# Side-chain swaps in a nanobody designed against SdpR

The target is the transcriptional repressor SdpR, from the Terrabacteria group.

Target sequence: MATLTKDYGKYALLMKALGDETRAKIFDMLSEGEKCACNILEEFNITQPTLSYHMKILCESGLVNSRRDGVWTKYSINKESLDTIKIFFDDINMRFGK

Starting nanobody, numbered sequentially along the chain: QVQLVESGGGLVQPGGSLRLSCAASGITISDAFVGWYRQAPGKQRELVARSLFGIITNYADSVKGRFTISRDNDKSTVYLQMNSLKPEDTAVYYCNIEGPPSETGDVVDSWGQGTQVTVSS

Predicted starting complex, target first:
């Protein structure tokens, strides 16, 4: 029988992906809804190659989904991954709080 | 200044093994995409293996199950273990490190000089 176990590798990956000031701000910005790379670039003083680097990390970690819409790439929060982080911290907080 | 030095290449018979090393200086590899590419004569450079955070790994289909990328962050060194080598693996192998961004916002994309791997009977 498979028993649900904590996936510390997955937790570590998600936290490493968010463990950058720029990536945290981008992720927060995506709470407003799906954004294209152009919208993100307008809000940050970074180059397009630098944005691409950050978005690759966010997407490969599973925190952010991407989709192609014509010539644009659009990004959105992956709810399952966000929920994974929330549940991990909620579980810790519940046990610590008794 | 970023400097990448590959070692471990050489001549090996089919079925043999080699371990490539890439010593990096002037860059922190823990947050970087690290990888190995190869270029055979007359062909375009192709991805062999890539790693992020030591957690995500990607391999070319032609090397899956035979090659393993690994790293030692304390030594700033990336490795490629190559087992069950085939003549088709003959190429110059290059170490690549991409990231993190500089203060000016530019991504650092660094390459080594390459190390020759030759697989022949």
């Amino acid at each position: 029988m498979a028993t649900l176990t904590k996936d510390y590798g997955k937790y570590a990956l998600l936290m490493k992906a968010l463990g950058d000031e720029t990536r945290a701000k981008i992720f927060d910005m995506l709470s407003e809804g799906e954004k294209c790379a152009c919208n993100i670039l307008e809000e940050f003083n970074i180059t397009q190659p630098t944005l691409s680097y950050h978005m690759k990390i966010l997407c490969e970690s599973g925190l952010v989904n991407s989709r192609r819409d014509g010539v644009w790439t659009k990004y959105s929060i992956n709810k399952e991954s966000l929920d994974t982080i929330k549940i991990f911290f909620d579980d810790i907080n519940m046990r610590f709080g008794k | 200044q970023v400097q990448l030095v590959e070692s471990g290449g050489g001549l090996v018979q089919p079925g043999g093994s080699l371990r490539l090393s890439c010593a990096a200086s002037g860059i922190t590899i823990s947050d970087a995409f690290v990888g190995w590419y190869r270029q055979a004569p007359g062909k375009q450079r192709e991805l062999v293996a890539r790693s992020l955070f030591g957690i995500i790994t990607n391999y070319a289909d032609s090397v899956k199950g035979r090659f393993t990328i690994s790293r030692d962050n304390d030594k700033s060194t990336v490795y490629l273990q190559m087992n069950s080598l085939k003549p088709e693996d003959t190429a110059v192998y290059y170490c690549n490190i991409e990231g993190p961004p500089s203060e000016t916002g530019d991504v650092v994309d660094s390459w080594g000089q390459g190390t020759q791997v030759t697989v022949s009977s």

All structures and binding effects described here are computed, not measured.

## 1. Leu52→Phe

Leu52, in the nanobody's CDR2, packs against target Ile57. Swapping it for Phe appears detrimental to predicted binding. The variant cannot be placed confidently on the target, so any explanation is tentative, but a rigid ring may fit poorly here.

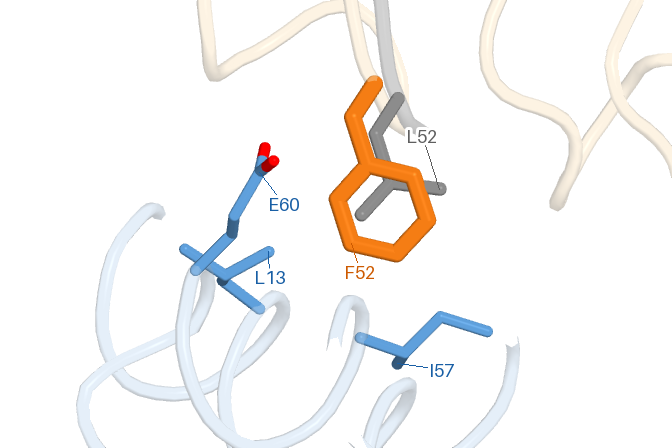
Leu52→Phe near target Leu13, Ile57 and Glu60, with the old side chain gray, the new one orange and target residues blue. In every panel, a dashed line is a polar contact in that particular model; a bond that most other predictions lack is treated as absent in the text.

## 2. Leu52→Tyr

This variant replaces the same leucine, target Ile57's neighbor, with tyrosine. Predicted binding is greatly diminished. Again no reliable pose emerges; the hydroxyl may add a burial penalty to an already awkward ring.

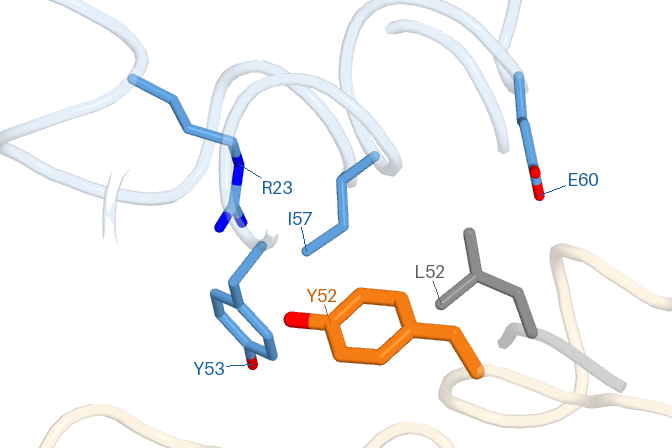
Leu52→Tyr with target Arg23, Tyr53, Ile57 and Glu60.

## 3. Glu98→Thr

Glu98, in CDR3, forms a salt bridge with target Lys56. The swap destabilizes the modelled complex. Thr98 only grazes target Tyr53, and the nanobody's Arg50 now lies near Lys56. The lysine has lost an acidic partner and gained a positive neighbor, which probably explains the cost.

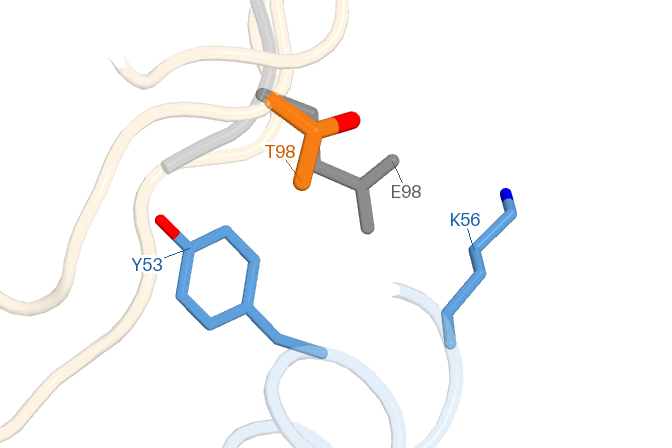
Glu98→Thr with target Tyr53 and Lys56.

## 4. Ile56→Phe

Ile56, in CDR2, rests against target Leu13 and Glu60. Phe appears strongly detrimental to predicted binding. With no trustworthy pose to inspect, I can only suggest that the ring is too bulky for the space.

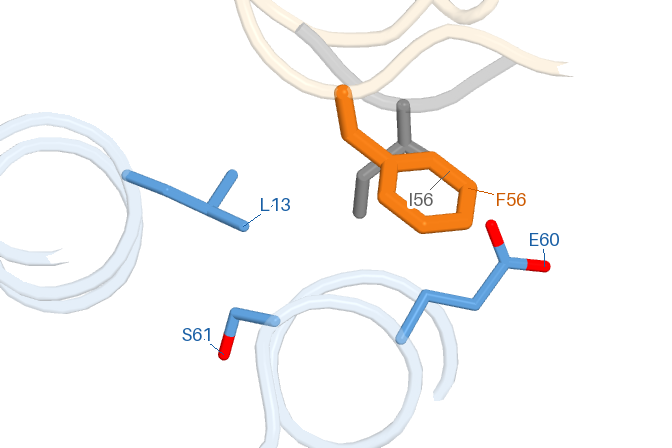
Ile56→Phe with target Leu13, Glu60 and Ser61.

## 5. Asp106→Glu

Asp106, in CDR3, just brushes target Thr47 and Thr50. With Glu, predicted binding is enhanced, and this variant becomes the parent. Glu106 touches the same threonines just as lightly, so the contacts do not explain the gain, though an extra methylene should give the carboxylate more reach.

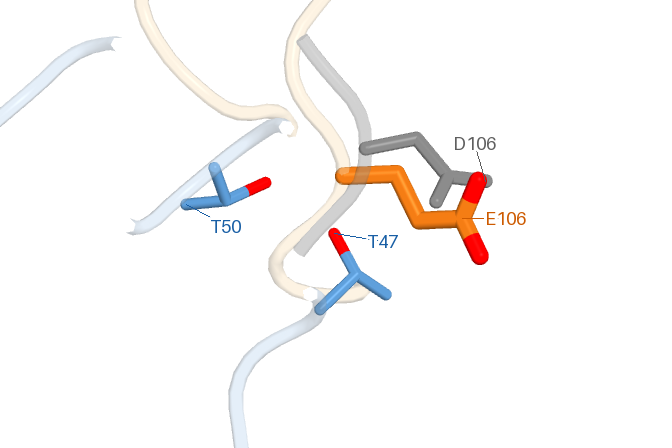
Asp106→Glu with target Thr47 and Thr50.

## 6. Asn58→Lys

Asn58, in CDR2, has no persistent contact with the target. The swap markedly destabilizes the predicted complex. Lys58 makes no lasting contact either, leaving the cause unclear; the added charge or a change in the loop could be acting indirectly.

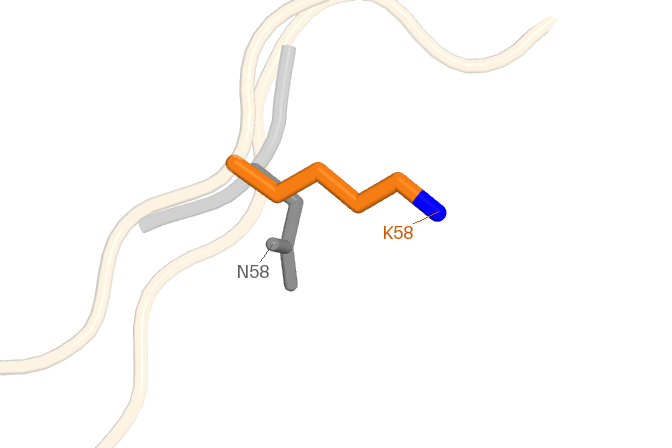
Asn58→Lys, with no target residue close enough to draw.

## 7. Pro100→Gly

In the parent, Pro100 of CDR3 only skims target Tyr53. Gly appears detrimental to modelled binding. Its backbone hydrogen-bonds to Tyr53, but target Thr50 loses both its packing with nanobody Pro101 and its hydrogen bond with the Gly105 backbone. Glycine probably loosens the loop while offering no side chain in return.

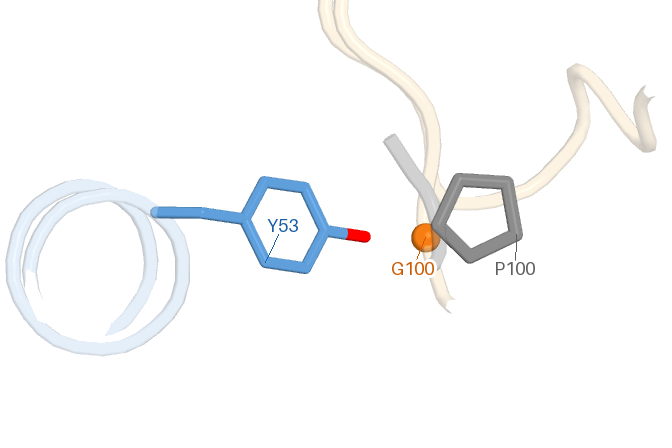
Pro100→Gly with target Tyr53.

## 8. Phe33→Leu

Phe33, in CDR1, lies against target Tyr53, Lys56, Ile57 and Glu60. With Leu, predicted binding is diminished. Leu33 keeps only Glu60, and CDR2 rearranges: Arg50 and Leu52 pick up packing, while Ile55 leaves target Lys16 and Ile56 leaves Leu13 and Glu60. Leucine seems too small to cover this surface.

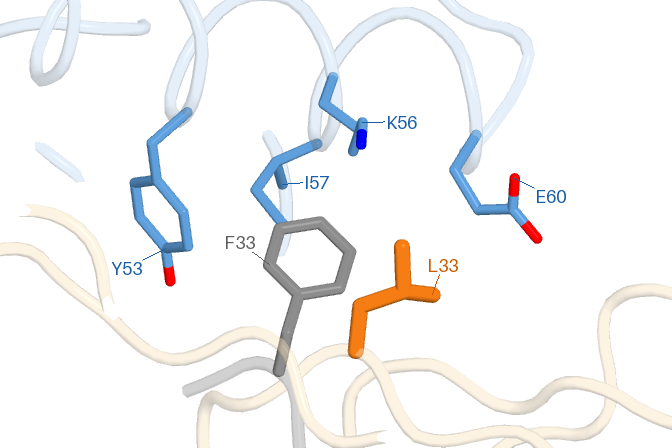
Phe33→Leu with target Tyr53, Lys56, Ile57 and Glu60.

## 9. Phe53→Trp

The nanobody's Phe53, in CDR2, nestles among target Leu13, Lys16, Ala17 and Ile57. The swap destabilizes the computed complex. Trp53 reaches the same residues, but nanobody Phe33 loses Glu60 and Ile55 loses Ala12 and Lys16. The larger ring likely props its neighbors away from the target.

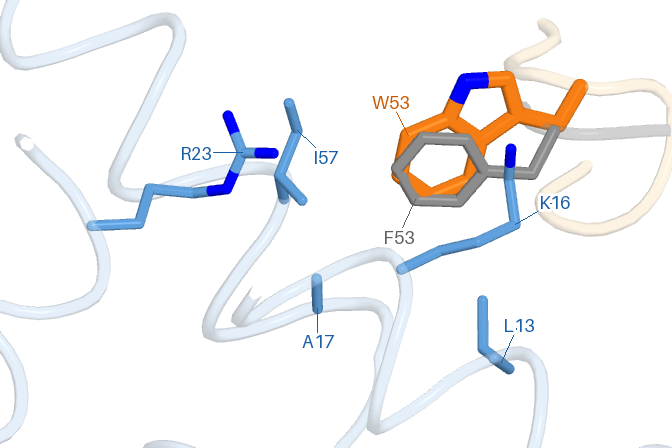
Phe53→Trp with target Leu13, Lys16, Ala17, Arg23 and Ile57.

## 10. Pro100→Leu

Here Pro100, with its glancing contact to target Tyr53, becomes leucine. This appears beneficial to predicted binding, and the variant is the new parent, retaining Glu106.

Leu100 packs against Tyr53, as Glu98 now does, and Glu106 hydrogen-bonds to the side chain and backbone of target Thr47. Nanobody Pro101 gives up Thr50 and Tyr53, and Gly105 loses its bond to Thr50. Glycine also cost contacts with Thr50, so leucine's advantage probably comes from covering the tyrosine ring and resettling the loop.

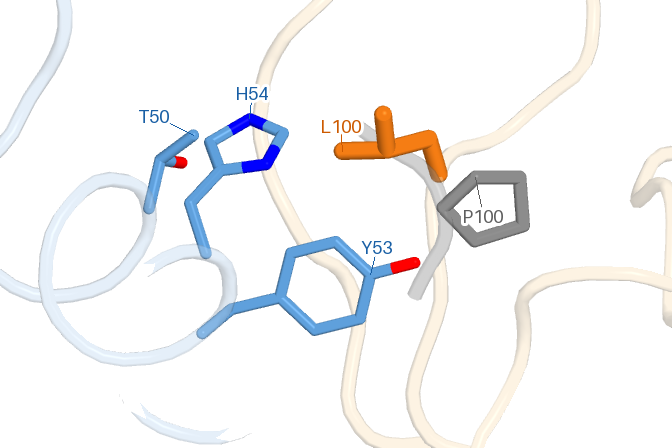
Pro100→Leu with target Thr50, Tyr53 and His54.

## 11. Gly99→Arg

Gly99, in CDR3, makes marginal contact with target Tyr53. With Arg, predicted binding is sharply diminished. Arg99 gains no real contact, while Glu106 loses its bond to the target's Thr47 backbone and nanobody Phe53 slips off Ala17. The loop may need glycine's small size or backbone freedom.

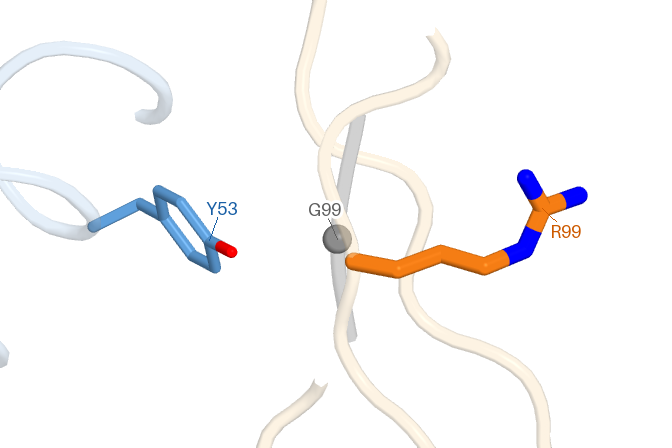
Gly99→Arg with target Tyr53.

## 12. Asp31→Trp

Asp31, in CDR1, hydrogen-bonds through its backbone to target Tyr53. The swap severely destabilizes the predicted complex. Its pose is too uncertain to interpret. Since tryptophan could in principle keep a backbone bond, I suspect the added bulk or lost charge.

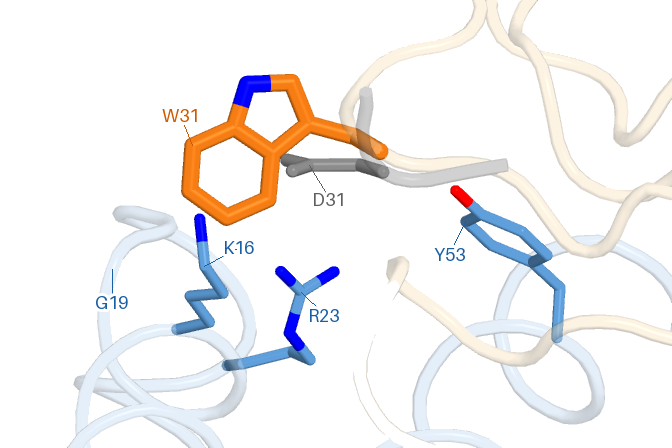
Asp31→Trp, laid onto the parent's pose, with target Lys16, Gly19, Arg23 and Tyr53.

## 13. Ile55→Leu

Ile55, in CDR2, packs on target Ala12, Leu13 and Lys16. Leu appears essentially inconsequential for predicted binding, and the parent keeps Ile. The contacts are the same, suggesting that this patch accepts either branching pattern.

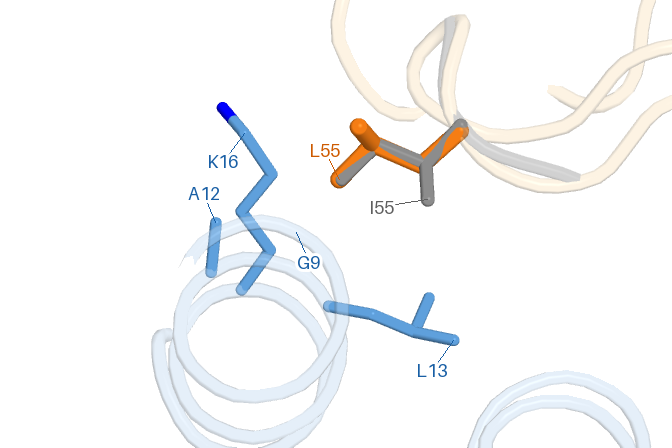
Ile55→Leu with target Gly9, Ala12, Leu13 and Lys16.

## 14. Phe53→Leu

This swap removes the CDR2 ring that sits among target Leu13, Lys16, Ala17 and Ile57. Modelled binding is diminished. Leu53 keeps Lys16 and Ala17 and adds a backbone hydrogen bond to Lys16, but no longer reaches Leu13 or Ile57. Nanobody Phe33 also loses Glu60, which Leu52 picks up. Taken with the tryptophan variant, this suggests a site sized for phenylalanine.

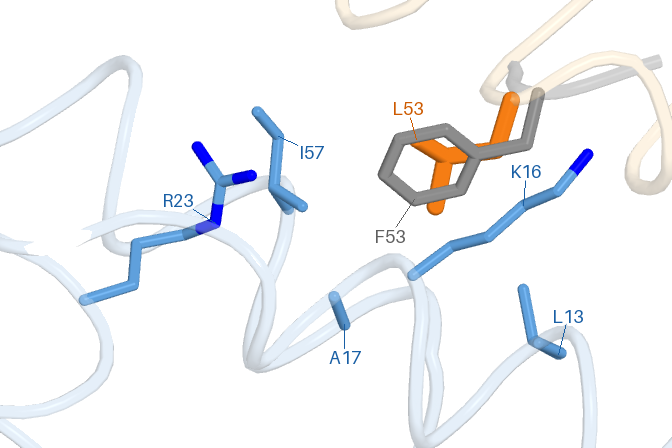
Phe53→Leu with target Leu13, Lys16, Ala17, Arg23 and Ile57.

## 15. Pro101→Ser

Pro101, in CDR3, has had no consistent target contact since Leu100 came in. The swap stabilizes the predicted complex, and Ser101 joins Leu100 and Glu106 in the parent. Serine stays clear of the target too, so contacts offer no explanation. Removing the proline may let the loop relax.

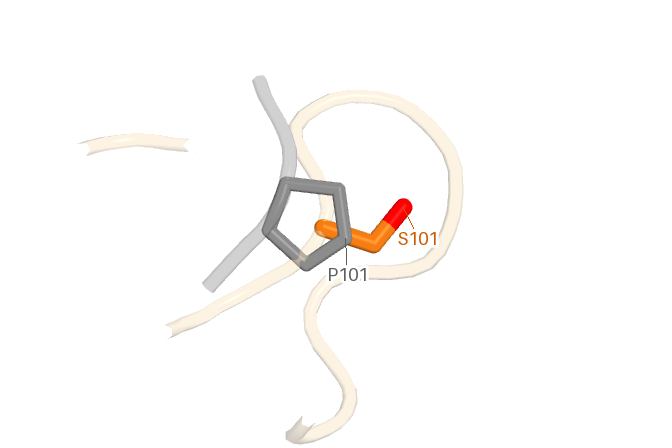
Pro101→Ser, with no target residue near enough to show.

## 16. Phe33→Asn

Phe33 still spans target Tyr53, Lys56, Ile57 and Glu60. Asn appears highly detrimental to predicted binding. It makes only a faint contact with Lys56, and the salt bridge from nanobody Arg50 to Glu60 disappears. A short polar side chain presumably neither covers the surface nor supports the neighboring ion pair.

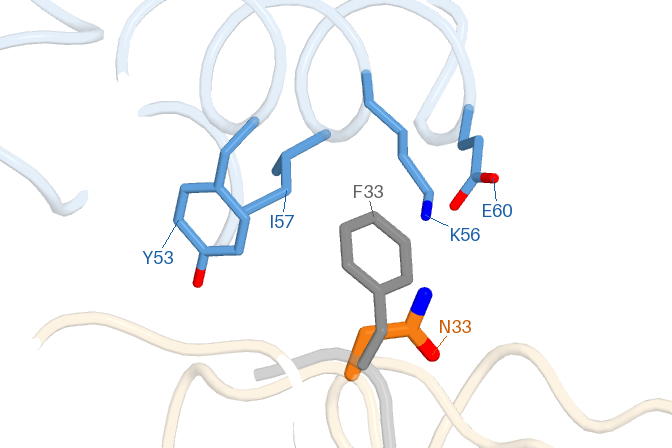
Phe33→Asn with target Tyr53, Lys56, Ile57 and Glu60.

## 17. Phe33→Arg

The same ring, lying across target Tyr53, Lys56, Ile57 and Glu60, now becomes arginine. Predicted binding is greatly diminished.

Arg33 packs on Tyr53, Lys56 and Ile57 and forms a salt bridge with Glu60, and nanobody Leu52, Ile55 and Leu100 all gain contacts. However, its positive charge sits beside Lys56, and nanobody Asp31 loses the salt bridge to target Arg23 that it makes in the parent. The cost of enclosing a charge near a lysine probably outweighs the extra contacts.

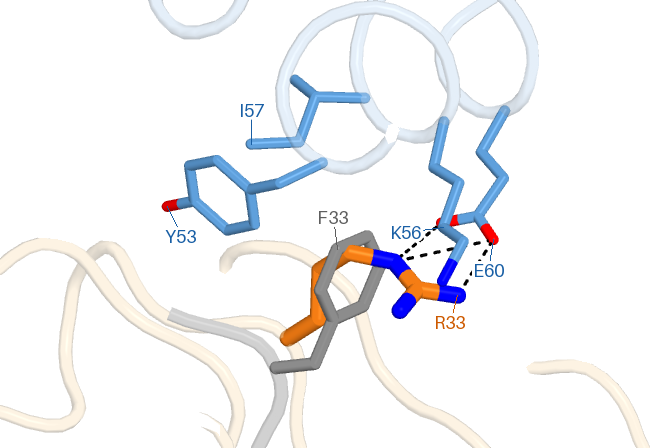
Phe33→Arg with target Tyr53, Lys56, Ile57 and Glu60.

## 18. Leu52→Ser

Leu52 remains packed against target Ile57 in the parent. Swapping it for Ser strongly destabilizes the modelled complex. Ser52 hydrogen-bonds to target Glu60 but abandons Ile57, and nanobody Ile55 loses Ala12. Since both aromatic swaps also lose ground, the position seems to need a medium-sized nonpolar side chain.

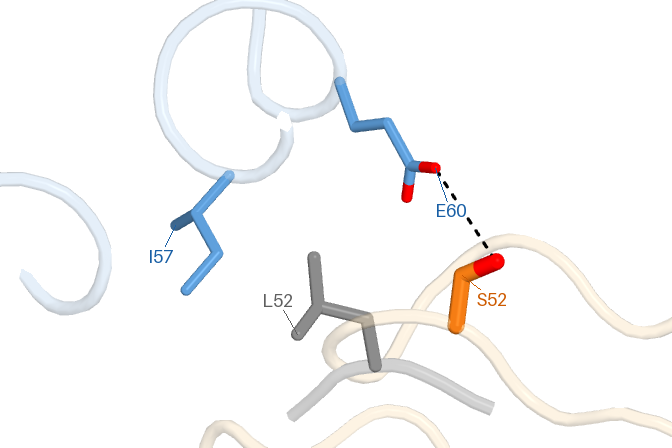
Leu52→Ser with target Ile57 and Glu60.

## What SdpR wants from a binder

The best design carries Pro100→Leu/Pro101→Ser/Asp106→Glu, all in CDR3. It is predicted to bind far better than the starting nanobody, with a confidently modelled interface.

Final sequence: QVQLVESGGGLVQPGGSLRLSCAASGITISDAFVGWYRQAPGKQRELVARSLFGIITNYADSVKGRFTISRDNDKSTVYLQMNSLKPEDTAVYYCNIEGLSSETGEVVDSWGQGTQVTVSS

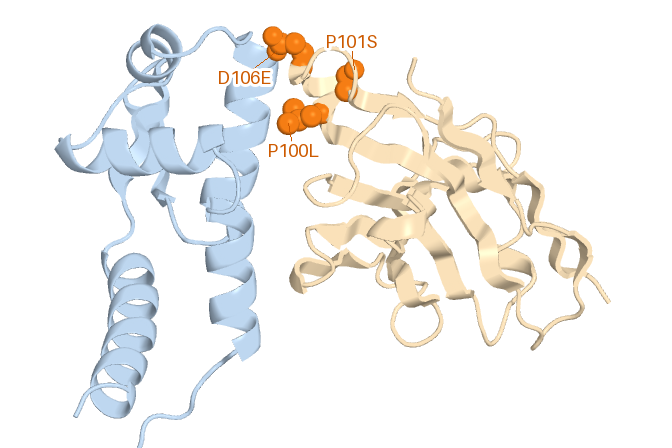
The final complex, with the target pale blue, the nanobody pale orange and the side chains that differ from the start as orange spheres.

The predictions favor a closely fitted nonpolar center. Nanobody Phe33 covers target Tyr53, Lys56, Ile57 and Glu60, while Phe53 covers Leu13, Lys16, Ala17 and Ile57; phenylalanine outperforms every alternative tried at both. Around them, aliphatic side chains are preferred: Leu at 52, Ile at 56, and Ile or Leu at 55.

The modelled interface also pairs opposite charges: nanobody Glu98 with target Lys56, Arg50 with Glu60, and Asp31 with Arg23. In CDR3, the predictions favor Leu100 against target Tyr53, Gly at 99, Ser over Pro at 101 once Leu100 is present, and Glu106, which ends up hydrogen-bonded to Thr47 and Thr50. Nanobody Val107, never varied, packs on target Pro49, Thr50 and Tyr53.

The same predictions argue against larger aromatic side chains at nanobody positions 31, 52, 53 and 56, smaller side chains at 33, 52 and 53, and positive residues at 33, 58 and 99. A new hydrogen bond or salt bridge does not appear to make up for disturbing the nonpolar center.